# Design review of a nanobody against a Bacillota thiazole biosynthesis protein

The target was a Bacillota protein annotated for 4-methyl-5(B-hydroxyethyl)-thiazole monophosphate biosynthesis, and the binder was a nanobody (VHH).

Target sequence: MAKVLAFLADGLEDVEALAVIDLLRRARVETTTVSIKDDNLVTTSHGVMLHADKKFDEINFDEYDVLFLPGGGVGTENLFNCEKLKEKILEFDKAGKTLAAICAAPSVFGRMGLLKGKKATCYPGFEEQLLGATPTGERVVTDGNYITSKGMGTAIDLGLELIKVLVSEEKSEEIAKQVQYK

Starting nanobody: EVQLVESGGGLVKPGGSLRLSCAASGFTFSDYYMAWFRQAPGKEREFVSAILFGDLTYYADSVKGRFTISRDNAKNSLYLQMNSLRAEDTAVYYCAREDAGLGGVPPVFYGYWGQGTLVTVSS

The predicted pose of the binder on its target:
């Protein structure tokens, strides 16, 4: 069963993080929330305090198959400024592991040059930061091992796409009905 | 009408301090994320600091540890305490309101700007 790391930074978008985590856990996909701070307490862009399961240095990354980045403007900058995280993003990319991001956060992959030649999406206004990519403007885009999405209003779409990729289309449809999305 | 009016700029020696103020009117101040930007002569407008909901603050690397952003919602005012000033801090400083609800850093997400206040750091 695939295992997911969801990275939490101060200024992250509340719903983007929580909707994806909620959907993955309903699908029985092991999902660990990771603070990039030296503190498990993270404040969202809308002032909600979250307690991450683990801190960055507590993670054995070899056990995990998916790296997920929630959005938020400040949240995305804090993720991009975390050099340890970017090193692991490169390791996941080289290993062909799944890399997912939403809203402003696809620009982390884009600014690192990892989306060159790929289709991707992001929050409107960040397209120039998707260096070398084709920004499609779609709600969710899967291209190879990268899965990107537009923002808070598409967070459920992203969670369901991850379930489809990691478990099955049947499970994704089942969860969509259970949460009243369909 | 949304108005943002900066004050508190001036001439200061290296190592000195200044406190900038921004008086806001024409909107519910407490509902918005606020930021400071600056623009040196011949340069692009540069992000300095933002204050989001829940007292969450963010600073550009060049000012981290030296500048402190704060707000007083009762007075509809945004502040920037600038300590240990350097020559490279010389710029026009702008107060800005973030309209996108993103908690963003890029200036494209700021719909309203003040006219600016000049800070000059010189011997």

The site on the target included loop residues D10, S45 and H46, a largely helical stretch from G73 to N81, and the loop from Y123 to F126. Numbering is sequential along each chain, with no antibody scheme applied. All structures and outcomes came from computing and comparing predicted interfaces, and none was measured. Each mutant was made from the best design so far and compared with it.

Mutant 1. F109Y added a hydroxyl to a CDR3 ring that lay against target Y123, G125 and F126. Predicted affinity was lower. The tyrosine could not be placed reliably, so the cause was uncertain, though a polar tip may have been costly to bury there.

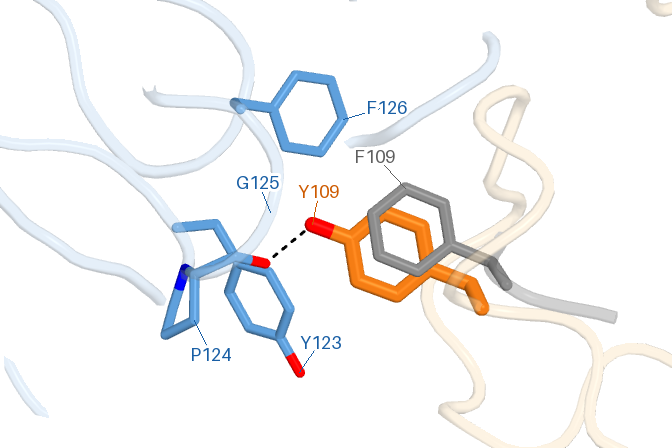
F109Y beside target Y123, P124, G125 and F126, with the old side chain in gray, the new one in orange and target residues in blue. Each close-up shows one of several predicted models, with close polar atoms joined by dashes; the text goes by what most predictions agree on, which may be fewer bonds.

Mutant 2. L52D put an acid in place of a CDR2 leucine that touched target S45 and V74. The mutant came out far behind in the prediction. No dependable position emerged for the aspartate, but a charge probably made a poor partner for nonpolar V74.

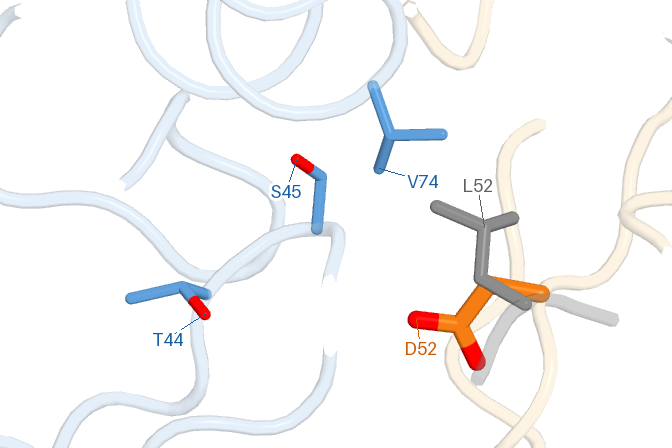
L52D with target T44, S45 and V74.

Mutant 3. V108K replaced a CDR3 valine that had no consistent contact with the target. The modelled interaction got stronger, and the edit was kept. The lysine rested against target G125 and hydrogen-bonded to its backbone, so the gain likely came from a longer side chain that could deliver a donor to this loop.

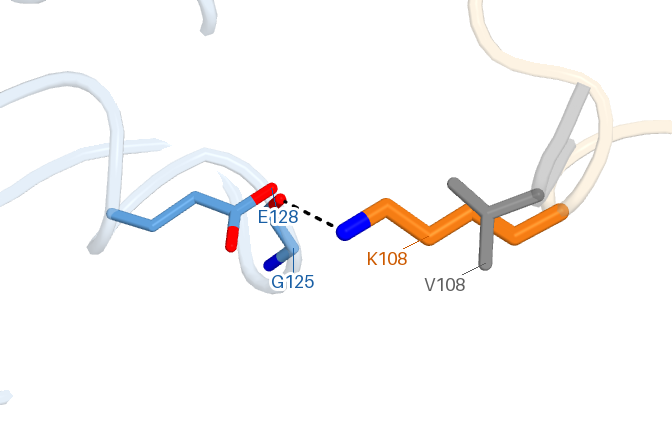
V108K with target G125 and E128.

Mutant 4. G103Y placed a large ring on a CDR3 glycine whose backbone hydrogen-bonded to that of target V74. The edit was expected to reduce affinity greatly. Yet the backbone bond survived, the tyrosine touched and hydrogen-bonded to target H46, and the backbone of binder A100 gained a bond to target Y123. These contacts did not explain the loss, though the loop may have been strained.

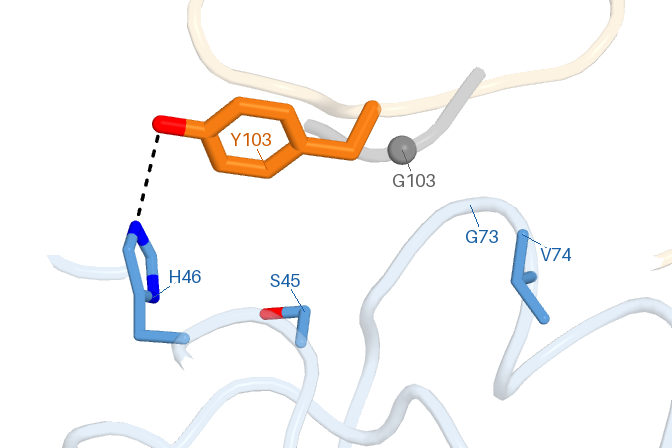
G103Y with target S45, H46, G73 and V74.

Mutant 5. Y33V/A100V changed a CDR1 tyrosine that touched target S45 and hydrogen-bonded to its backbone, along with a CDR3 alanine that grazed target Y123. The pair came out ahead in the prediction, and both edits were carried forward. V33 made no lasting contact and V100 still only grazed Y123, so the contacts revealed neither the reason nor which edit mattered.

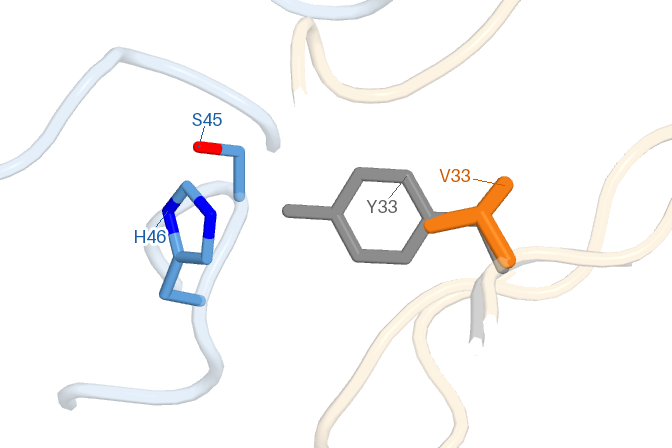
Y33V with target S45 and H46.

Mutant 6. G104S/K108V altered a glycine in faint contact with target G73 and V74, and removed the lysine bonded to target G125. The modelled interaction got weaker. S104 brushed G73 and V108 lost hold of the target, although binder F53 gained contact with target S45 and binder G103 a backbone bond to G73. Losing the lysine's bond was a plausible cause, but this pair alone could not establish it.

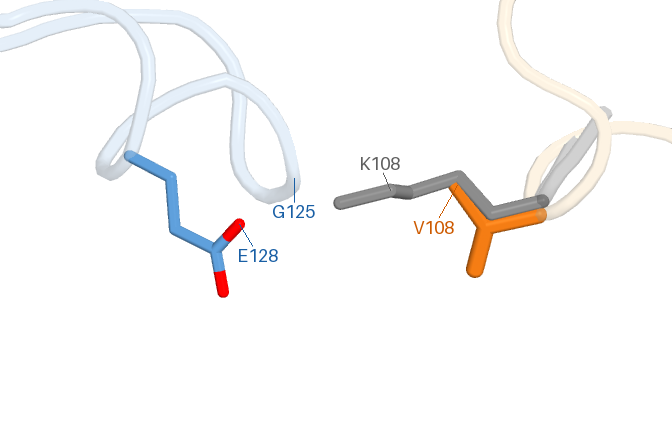
K108V with target G125 and E128.

Mutant 7. P106L exchanged a CDR3 proline that sat against target F126. Predicted affinity was higher, and the leucine joined the best design so far. It met the same target residue, so the benefit may have come from a closer nonpolar fit to the ring, or from freeing the backbone of proline's constraint.

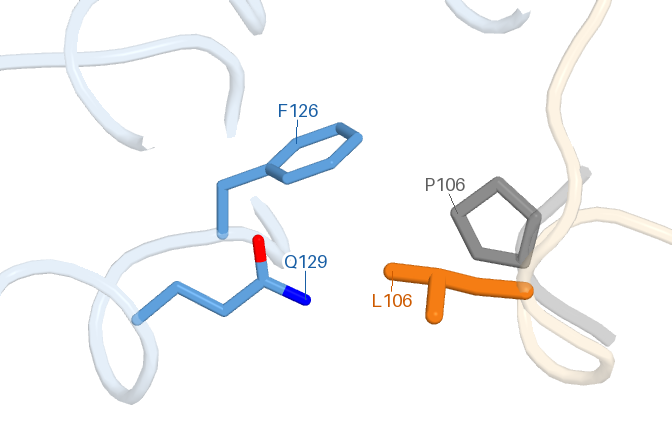
P106L with target F126 and Q129.

Mutant 8. D55G removed a CDR2 aspartate that had no stable partner on the target. Predicted affinity was about the same, and the edit was not kept. The glycine also stayed out of contact, suggesting that this position contributed little to the interface.

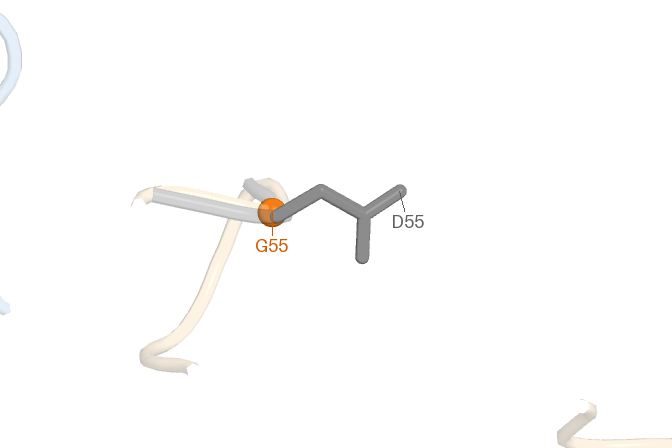
D55G, with no target residue near enough to be drawn.

Mutant 9. G104S, now alone, changed the glycine that skimmed target G73 and V74. The mutant came out roughly level in the prediction, so glycine stayed. The serine lightly touched target G73 and F126. Its apparent tolerance here pointed to K108V as the likelier cause of the loss in mutant 6.

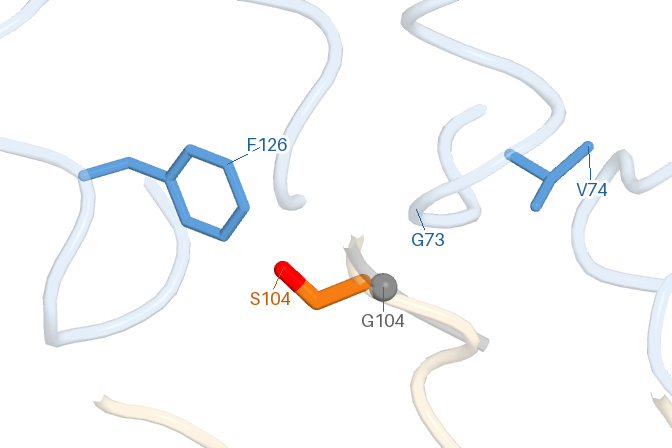
G104S with target G73, V74 and F126.

Mutant 10. L106R/K108V moved a positive charge along CDR3. The leucine had lain against target F126, while the lysine bonded to target G125 and by now also formed a salt bridge with target E128. Together the edits were expected to reduce affinity. R106 took over both polar interactions but gave up F126, and V108 made no consistent contact. Binder F109 also lost target G125, while binder L102 gained target G72. Relocating the charge probably did not repay the lost nonpolar contact.

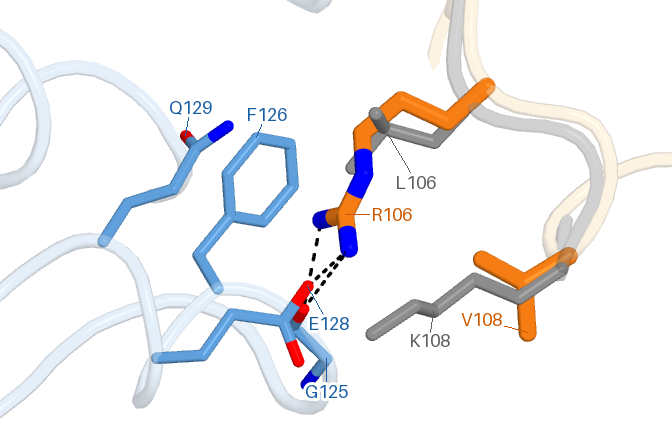
L106R/K108V with target G125, F126, E128 and Q129.

Mutant 11. F109I swapped the ring resting on target Y123, G125 and F126 for a branched aliphatic side chain. This mutant came out behind in the prediction. The isoleucine did not hold contact with the target, although binder L102 picked up target G72. Taken with F109Y, this suggested that the spot suited a flat ring without a polar tip.

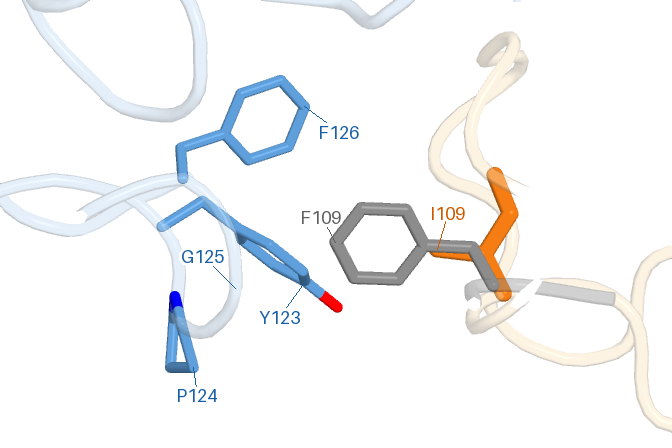
F109I with target Y123, P124, G125 and F126.

Mutant 12. L102S/V105Y replaced a leucine that touched target Y123 and F126 and shared a backbone hydrogen bond with target G73, plus a valine lying against target E77. The modelled interaction got much weaker. S102 kept only the backbone bond, and binder F109 lost target G125. Y105 touched E77 and F126 and hydrogen-bonded to target E77 and Q129. Loss of the leucine's packing may have outweighed these additions, but the bulky tyrosine could also have done harm.

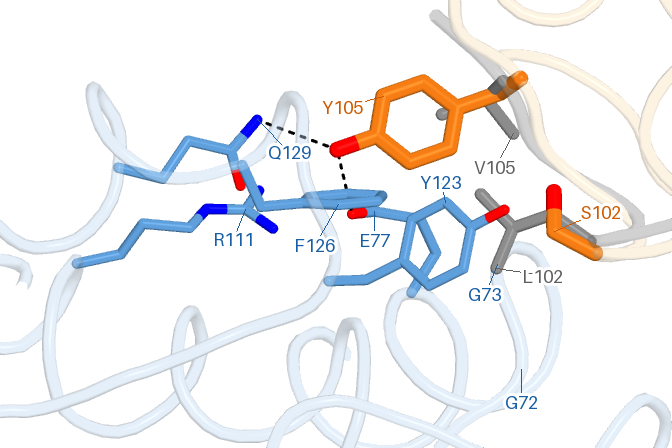
L102S/V105Y with target residues including G73, E77, Y123, F126 and Q129.

Mutant 13. V100A restored alanine where the valine only grazed target Y123. The modelled interaction was essentially unchanged, and valine was retained. The alanine made the same marginal contact. This implied that Y33V had supplied the gain in mutant 5, for a reason the contacts did not show.

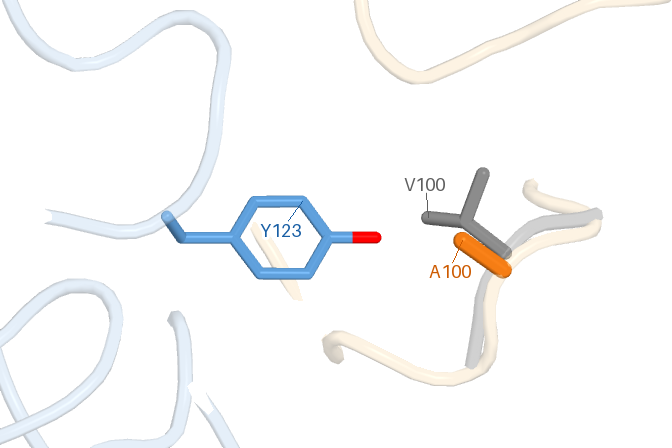
V100A with target Y123.

Mutant 14. F53Y/L102T changed a CDR2 ring lying against target H46 and the leucine spanning target Y123 and F126. Predicted affinity was lower for the pair. Y53 still met H46, while T102 kept Y123 and the backbone bond to target G73 but lost F126. Binder V100 made fuller contact with Y123. Threonine's shorter reach was a likely cause, although neither edit was tested alone.

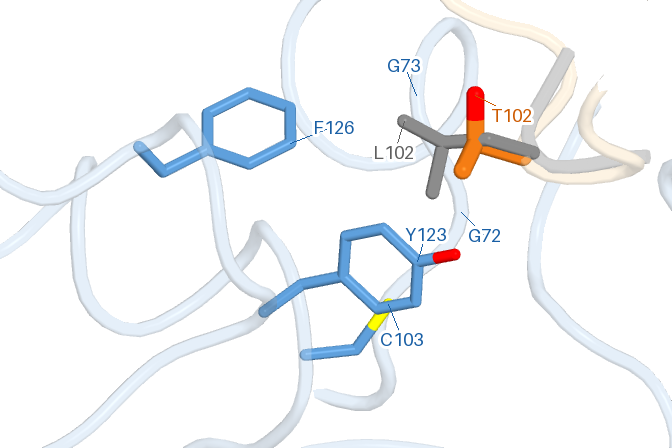
L102T with target G72, G73, C103, Y123 and F126.

Mutant 15. L102N substituted a polar amide of similar size for the leucine on target Y123 and F126. The edit was expected to reduce affinity. The asparagine preserved the backbone bond to target G73 but touched neither ring. As a single edit, it gave the clearest evidence that nonpolar packing mattered here, consistent with the serine and threonine mutants.

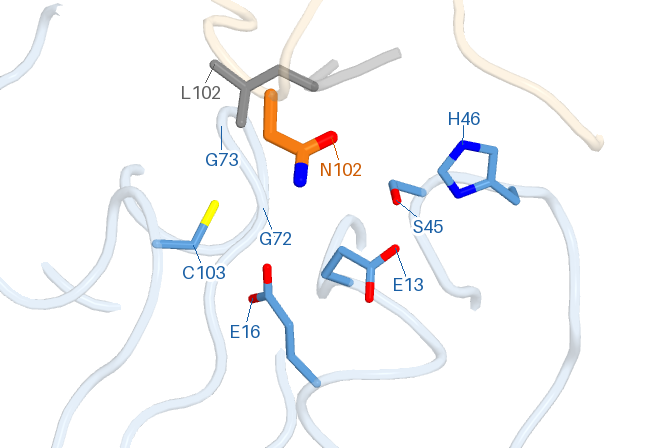
L102N with target residues including S45, H46, G72, G73 and C103.

Mutant 16. G103S/L106T changed the glycine bonded through its backbone to target V74 and the leucine resting on target F126. In the prediction, the pair came out behind. S103 kept the backbone bond, but T106 had no lasting target contact and binder F109 lost target G125. Reduced packing on F126, a need for glycine at position 103, or both could have been responsible.

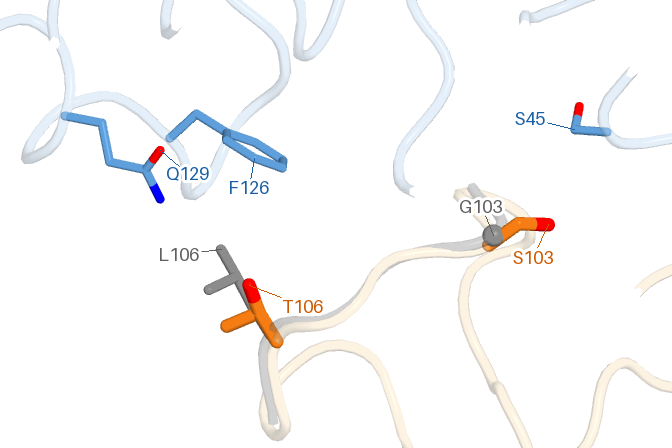
G103S/L106T with target S45, F126 and Q129.

The best design overall was mutant 7, which carried Y33V/A100V/P106L/V108K. It came out far ahead of the starting nanobody in the prediction, and its interface was modelled with confidence.

Final nanobody: EVQLVESGGGLVKPGGSLRLSCAASGFTFSDYVMAWFRQAPGKEREFVSAILFGDLTYYADSVKGRFTISRDNAKNSLYLQMNSLRAEDTAVYYCAREDVGLGGVLPKFYGYWGQGTLVTVSS

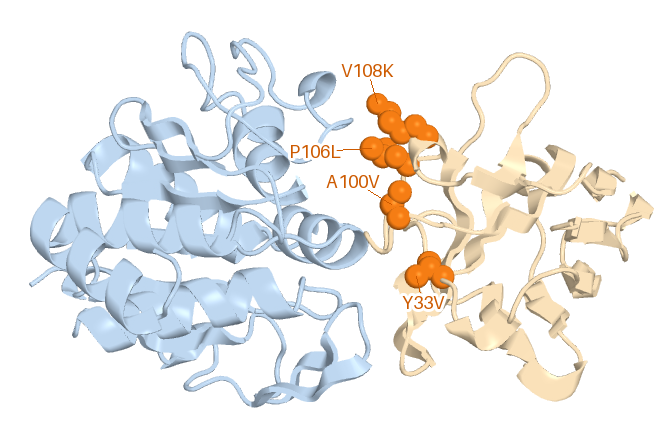
The whole final complex, with the target in pale blue, the binder in pale orange and the side chains that differ from the start as orange spheres.

The predictions favored a binder whose CDR3 covered the target's Y123 to F126 loop with nonpolar side chains: leucine at 102 and 106, and phenylalanine at 109. Beside them, they favored lysine at 108 to reach target G125 and E128. Backbone bonds from binder L102 and G103 anchored CDR3 to target G73 and V74. In CDR2, leucine was preferred to aspartate at 52, next to target S45 and V74. Binder F53, L56, Y58 and V105 completed the interface, but their preferences were not isolated.

Valine appeared preferable to tyrosine at binder position 33, while the edits tried at 55, 100 and 104 mattered little. The predictions most strongly disfavored an acid at 52, a bulky ring at 103 and the L102S/V105Y pair. They also argued against polar residues at 102, tyrosine or isoleucine at 109, and combinations that gave up L106 or K108, even where new hydrogen bonds appeared.